# Designing a minibinder for a bacterial methyltransferase

The target is bacterial methylated-DNA--protein-cysteine methyltransferase.

Target sequence: MTGSAVAYYESPIGLIRVEGGPAGVTRIDFVEARAVPASKAPLPRPVADALRQLEGYFRGTRKEFTVALDLRGTPFQKRVWERLRKVAFGRTTTYKALAKSAGRPAATRAVGGANHRNPVSIVVPCHRVIGSDGRLTGYGGGLWRKDWLLRHEGHDQIKI

Starting binder: EELPPEVRKLIEEFFKEYPEFVLEEIKPLPDGEVKVKVKDKDSGGYLLIFISPDSFEAVFRPR

Every structure and binding outcome here is computed rather than measured.

## The loop beside the target helix

If Y18->F and F50->W were the only differences from the starting binder, would binding remain the same?

Prediction: No, it would increase. Binder F18 loses tyrosine's hydrogen bonds to the target backbone but still rests against target L43, R45 and A48, suggesting that the ring is enough. Binder position 50 only grazes target R34 either way. Neither mutation can be credited alone. This variant becomes the baseline, which changes only when a variant improves on it.

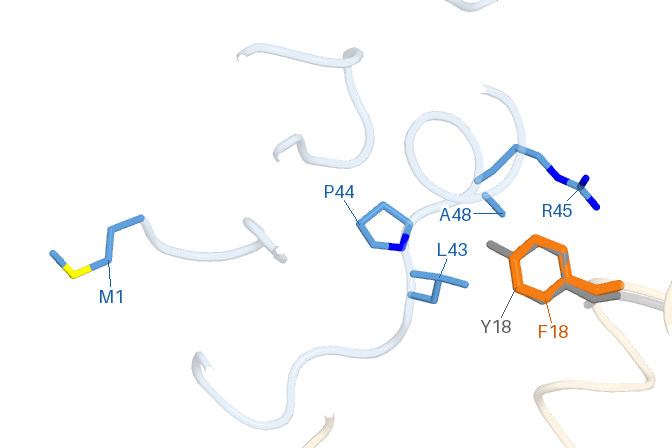
Y18->F near target L43, R45 and A48, with the old side chain gray, the new one orange and target residues blue. Throughout, dashed lines are the polar contacts of just the one model drawn; the discussion ignores those that don't recur across predictions.

Hypothetically, would E20->L and S43->R make this binder worse at binding the target or better?

Prediction: Much worse, with no reliable placement on the target. Binder E20 forms salt bridges with target R45 and R52, which leucine cannot make. Binder S43 sits by target E55 and R59, where arginine may add crowding or repulsion.

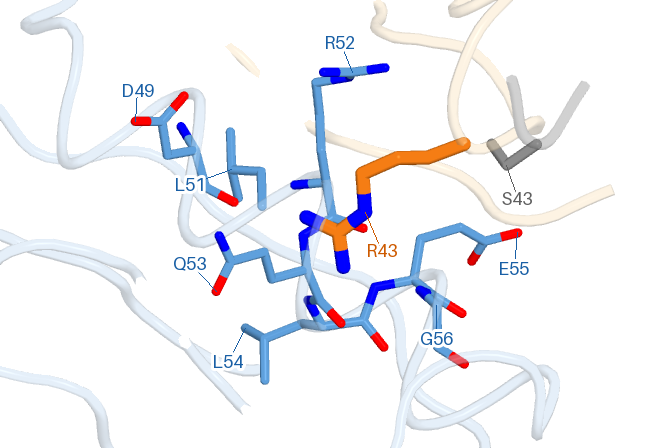
S43->R overlaid on the baseline pose, near target R52 and E55.

Would you expect F21->G and P62->T to destabilise the binder–target complex?

Prediction: Yes, it is likely greatly destabilised, and its arrangement becomes uncertain. Glycine removes the binder ring lying against target R52, while threonine replaces a rigid proline touching target Y9, E10 and E55. Either loss could matter.

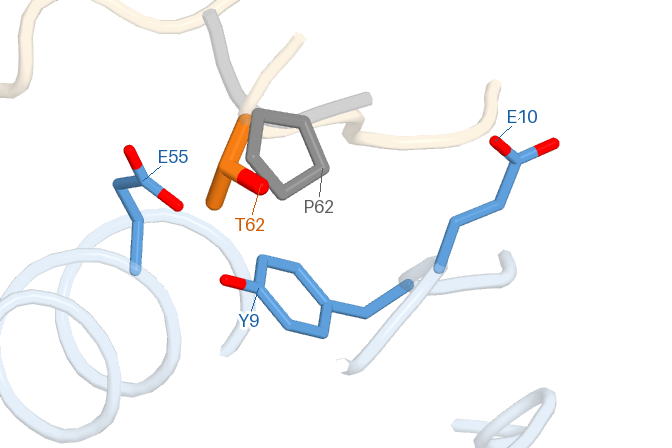
P62->T overlaid on the baseline pose, near target Y9, E10 and E55.

## The pairing strand

If F21->W and F60->V were the only differences from the baseline, would binding remain the same?

Prediction: No, it would fall sharply, leaving no dependable model of the complex. Binder F60 pairs its backbone with target Y8 and E10 and lays its ring against target Y9, L51 and E55. Valine probably cannot fill that space, and tryptophan may be too bulky beside target R52.

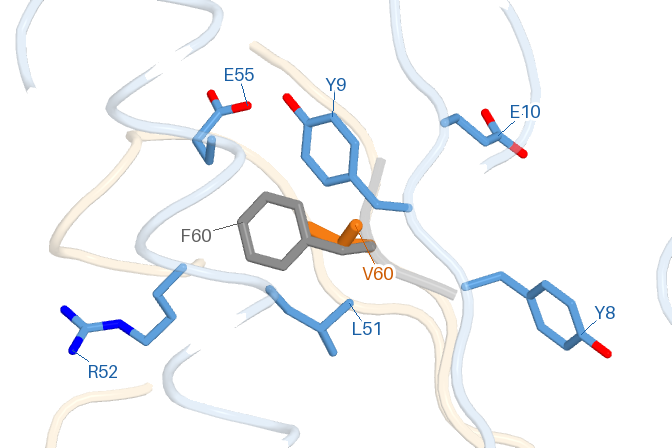
F60->V overlaid on the baseline pose, near target Y9, L51 and E55.

Would F56->I and F60->Q make this binder worse or better?

Prediction: Much worse, without a clear docking position. Binder F56 touches target L43, and branched isoleucine may fit there differently. Glutamine puts a polar amide where the binder's ring meets target Y9 and L51, probably weakening hydrophobic packing.

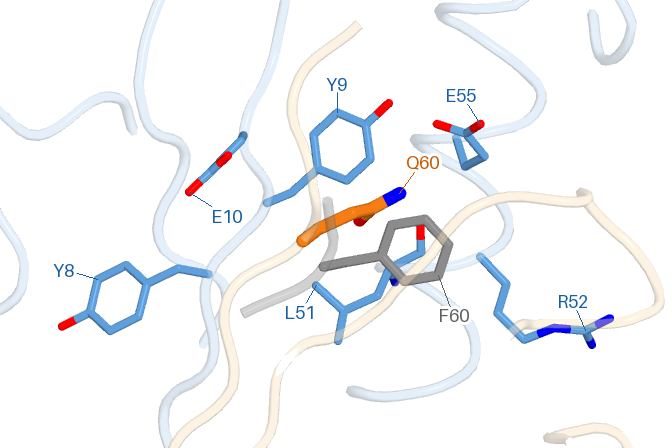
F60->Q overlaid on the baseline pose, near target Y9, L51 and E55.

Would you expect F18->E, S55->Y and F60->Y to destabilise the complex?

Prediction: Yes, likely severely, and the binder cannot be placed with confidence. Glutamate brings a charge to where binder F18 meets target L43, R45 and A48, plausibly a costly burial. Binder S55, which skims target P37, becomes much larger, and binder F60 gains a hydroxyl. This variant cannot separate their effects.

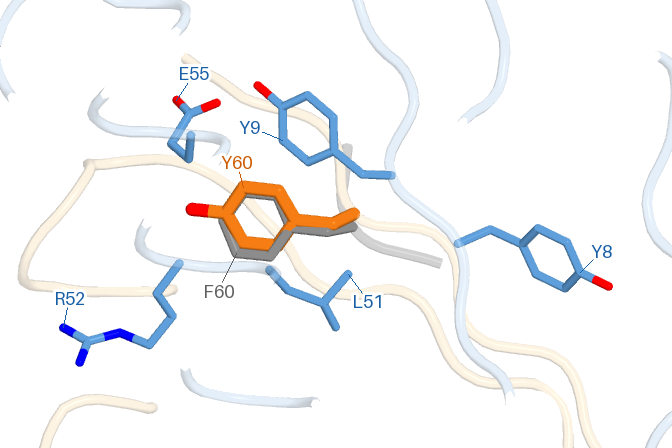
F60->Y overlaid on the baseline pose, near target Y9, L51 and R52.

If S55->T and F60->Y were the only differences from the baseline, would binding remain the same?

Prediction: No, it would increase, and both mutations are kept. Binder Y60 retains phenylalanine's contacts and also reaches target R52, while binder T55 settles against target P37. Elsewhere, binder F56 gains target K40 and binder P62 loses target E55. Tyrosine is evidently tolerated at position 60, so the previous setback probably involves F18->E or S55->Y.

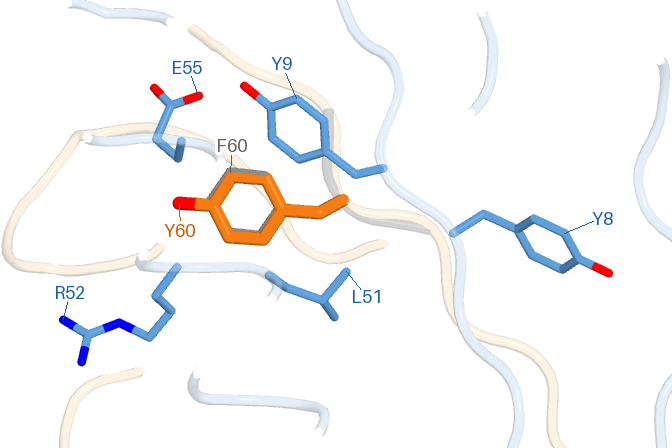
F60->Y near target Y9, L51, R52 and E55.

Hypothetically, would L47->Y and F56->S make binding worse or better?

Prediction: Far worse, with no trustworthy bound arrangement. Serine is probably too small and polar to replace binder F56 against target K40 and L43. Binder L47 only brushes target L43 and L51, but a larger tyrosine might crowd the interface or the binder's own core.

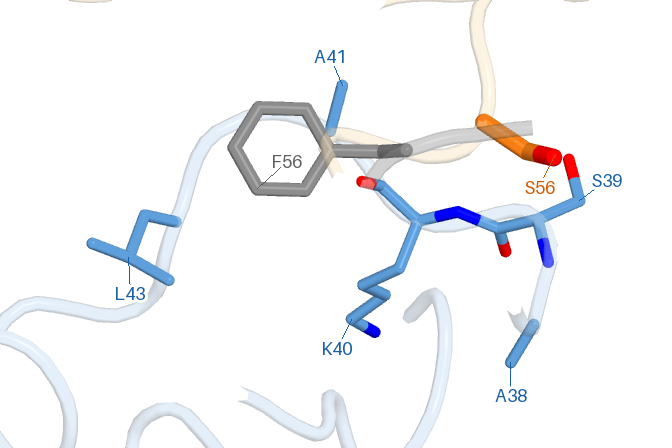
F56->S overlaid on the baseline pose, near target K40 and L43.

## The scaffold and the interface centre

Would you expect E25->S and E33->R to destabilise the complex?

Prediction: No, the complex is likely stabilised, and this variant becomes the baseline. Neither binder position touches the target consistently, before or after, so the contacts do not explain the gain.

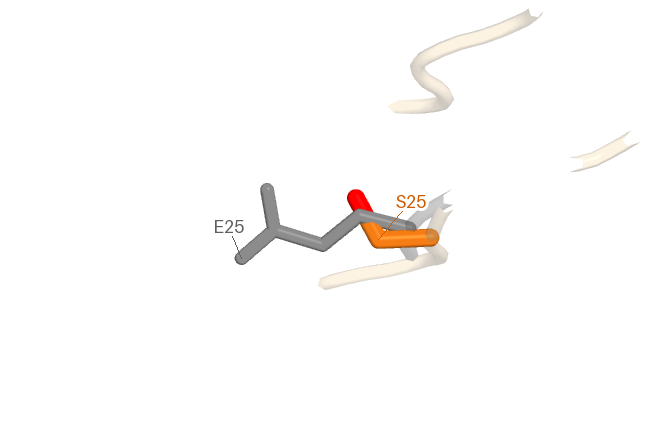
E25->S, with no target residue close enough to draw.

If F21->M and Y60->F were the only differences from the baseline, would binding remain the same?

Prediction: No, it would decrease greatly. Binder M21 still touches target R52, but binder position 60 no longer does. Binder E57 also loses packing against target R34 and P37, and binder R63 approaches the like-charged target R59. Target R52 may prefer both original rings beside it, though neither mutation is tested alone.

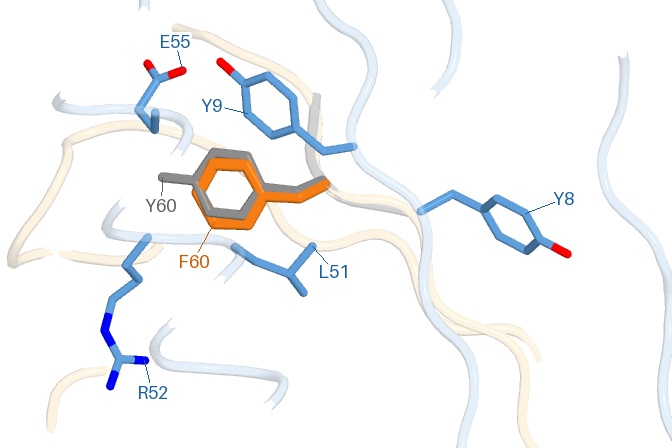
Y60->F near target Y9, L51, R52 and E55.

Would F18->A and Y60->R make this binder worse or better?

Prediction: Much worse, and no convincing complex emerges. Alanine removes the binder ring covering target L43, R45 and A48. Arginine replaces the ring against target Y9 and L51 and brings a positive charge that may repel target R52.

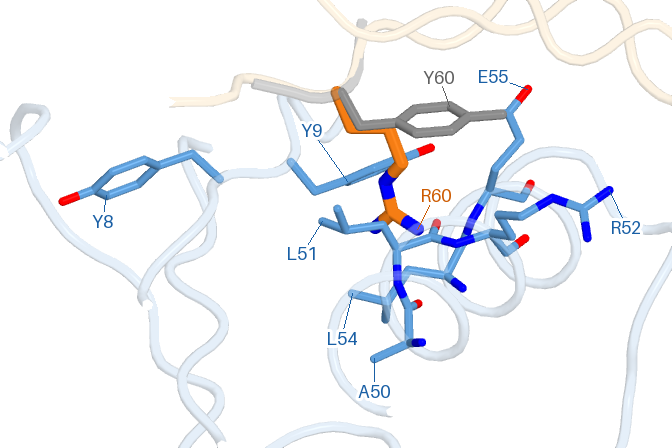
Y60->R overlaid on the baseline pose, near target Y9, L51 and R52.

Would you expect E17->L, A58->V and Y60->G to destabilise the complex?

Prediction: Yes, likely by a wide margin, leaving the binder's position unresolved. Leucine cannot keep binder E17's salt bridge to target R45, and valine adds bulk where binder A58 pairs with target Y8. Glycine removes all of binder Y60's side-chain packing and may loosen the strand.

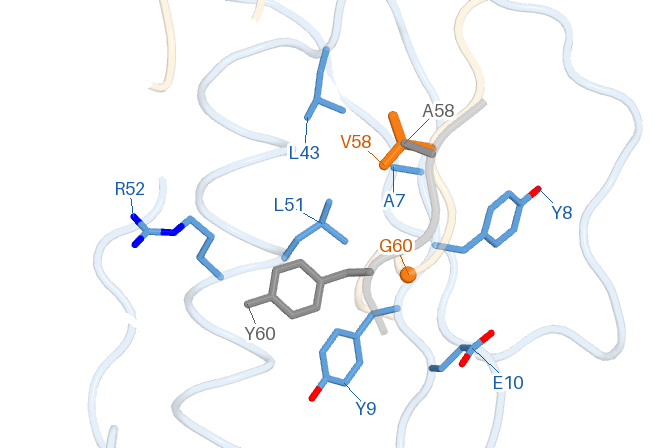
Y60->G and A58->V overlaid on the baseline pose, near target Y8, Y9 and L51.

## The ends of the pairing strand

If I49->L, F56->M and E57->G were the only differences from the baseline, would binding remain the same?

Prediction: No, it would increase, and all three are carried forward. Binder M56 keeps the backbone hydrogen bond to target S39 and touches target P42 as well as L43, perhaps because its flexible chain follows that loop. Binder T55 now meets target S39, while binder position 49 stays off the interface. The gain comes although binder G57 gives up a salt bridge to target R34, and binder W50 and V59 lose packing with target R34 and Y8, respectively. No single mutation can take the credit.

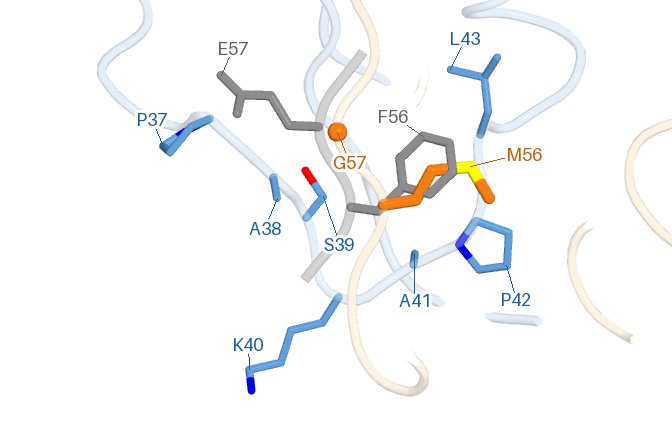
F56->M and E57->G near target P37, S39, P42 and L43.

Hypothetically, would T55->Y and R61->H make binding worse or better?

Prediction: Far worse. Binder position 55 shifts from target S39 to A38, and binder M56 loses its backbone bond to target S39. Binder H61 hydrogen-bonds to target E10 in place of arginine's salt bridge. Both variants with binder Y55 fare badly, hinting that its bulk disturbs this end of the strand, though both carry other mutations.

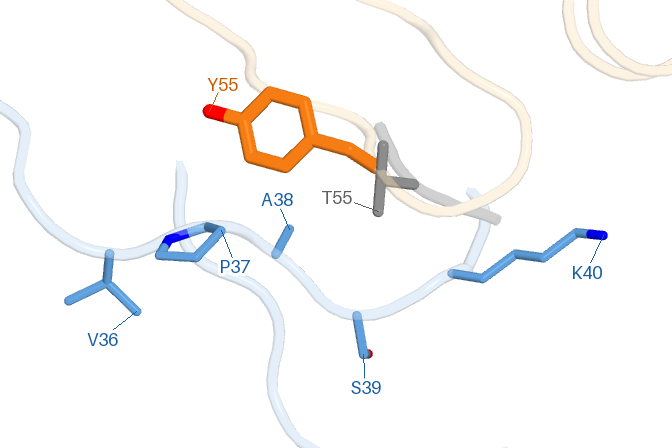
T55->Y near target P37, A38 and S39.

## The interface rim and its surroundings

Would you expect E17->Q and G32->D to destabilise the complex?

Prediction: No, stability likely stays about the same, and the baseline stands. Binder Q17 loses the salt bridge to target R45 but keeps the backbone hydrogen bond, suggesting that this charge is dispensable. Binder position 32 has no lasting target contact in either form.

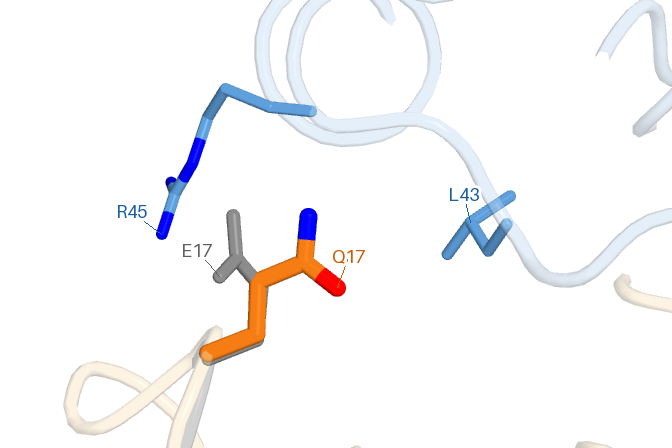
E17->Q near target L43 and R45.

If K16->R and Y46->M were the only differences from the baseline, would binding remain the same?

Prediction: Yes, roughly. Binder position 16, in the helix, and position 46, in a strand, make no persistent target contact before or after, which fits the neutral result. Neither mutation is kept.

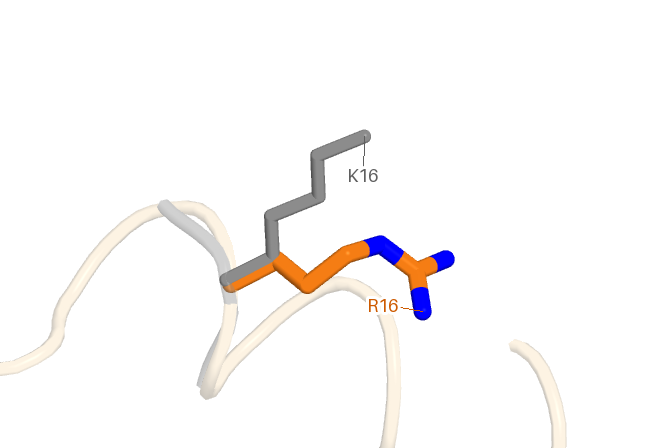
K16->R, with no target residue close enough to draw.

Would V22->A and K37->R make this binder worse or better?

Prediction: Neither appreciably better nor worse, so the baseline is unchanged. These binder strand positions do not steadily engage the target, and the fold presumably tolerates such mild substitutions.

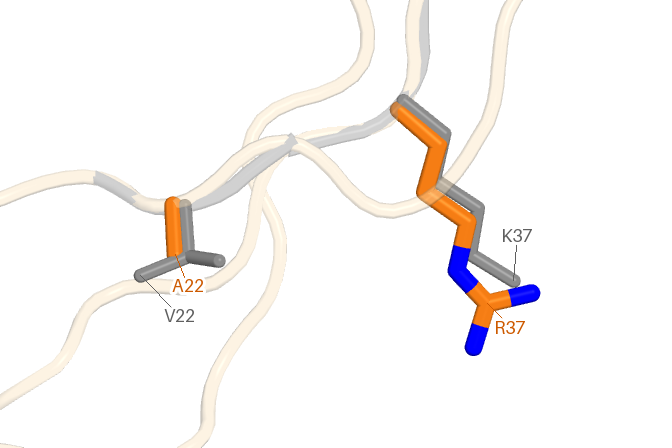
V22->A and K37->R, with no target residue close enough to draw.

Would you expect E20->Q and V59->Y to destabilise the complex?

Prediction: Yes, it is likely strongly destabilised. Binder Q20 still touches target R52 but loses the salt bridges to target R45 and R52. Binder Y59 leaves target R34, reaches target Y8 and L15, and hydrogen-bonds to target E10, whose salt bridge with binder R61 disappears. The new contacts, including a backbone bond from binder D54 to target A41, apparently cannot offset the lost charge pairs.

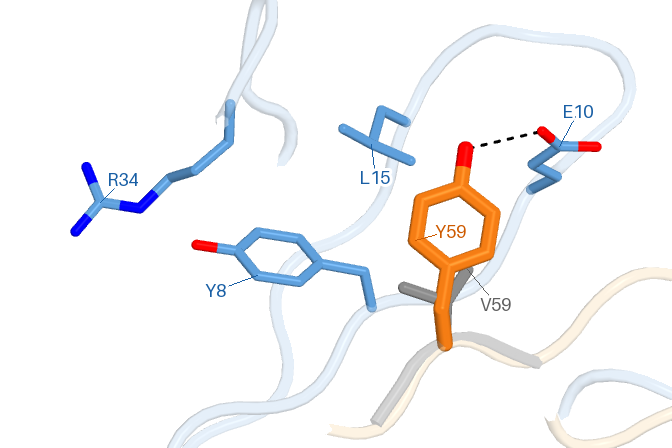
V59->Y near target Y8, E10, L15 and R34.

## The whole interface

The best design is the baseline reached with I49->L, F56->M and E57->G, which also carries Y18->F, F50->W, S55->T, F60->Y, E25->S and E33->R. It is predicted to bind far better than the starting binder, through a confidently modelled interface.

Final binder: EELPPEVRKLIEEFFKEFPEFVLESIKPLPDGRVKVKVKDKDSGGYLLLWISPDTMGAVYRPR

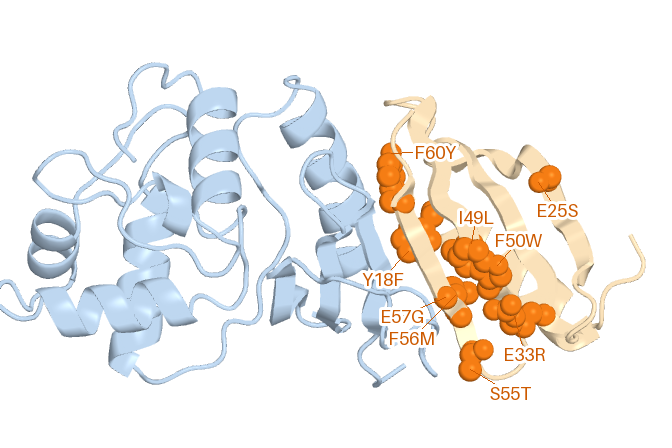
The final complex, with the target pale blue, the binder pale orange and side chains that differ from the start as orange spheres.

The predictions favor a binder strand whose backbone pairs with target S39, Y8 and E10 through binder positions 56, 58 and 60. Position 60 suits an aromatic ring, with tyrosine reaching target Y9, L51, R52 and E55. On the same strand, they favor methionine or phenylalanine at 56, a small residue such as threonine at 55, and arginine at 61 opposite target E10.

Along the target helix, the favored binder has phenylalanines at 18 and 21, with acids at 20, 40 and 42 around target R52. Its salt bridges from positions 17 and 57 appear expendable.

The predictions argue against removing the binder's rings at 18, 21 or 60, neutralising 20, putting serine at 56, or placing tyrosine at 55 or 59. Because every variant combines mutations, each of these preferences remains an inference.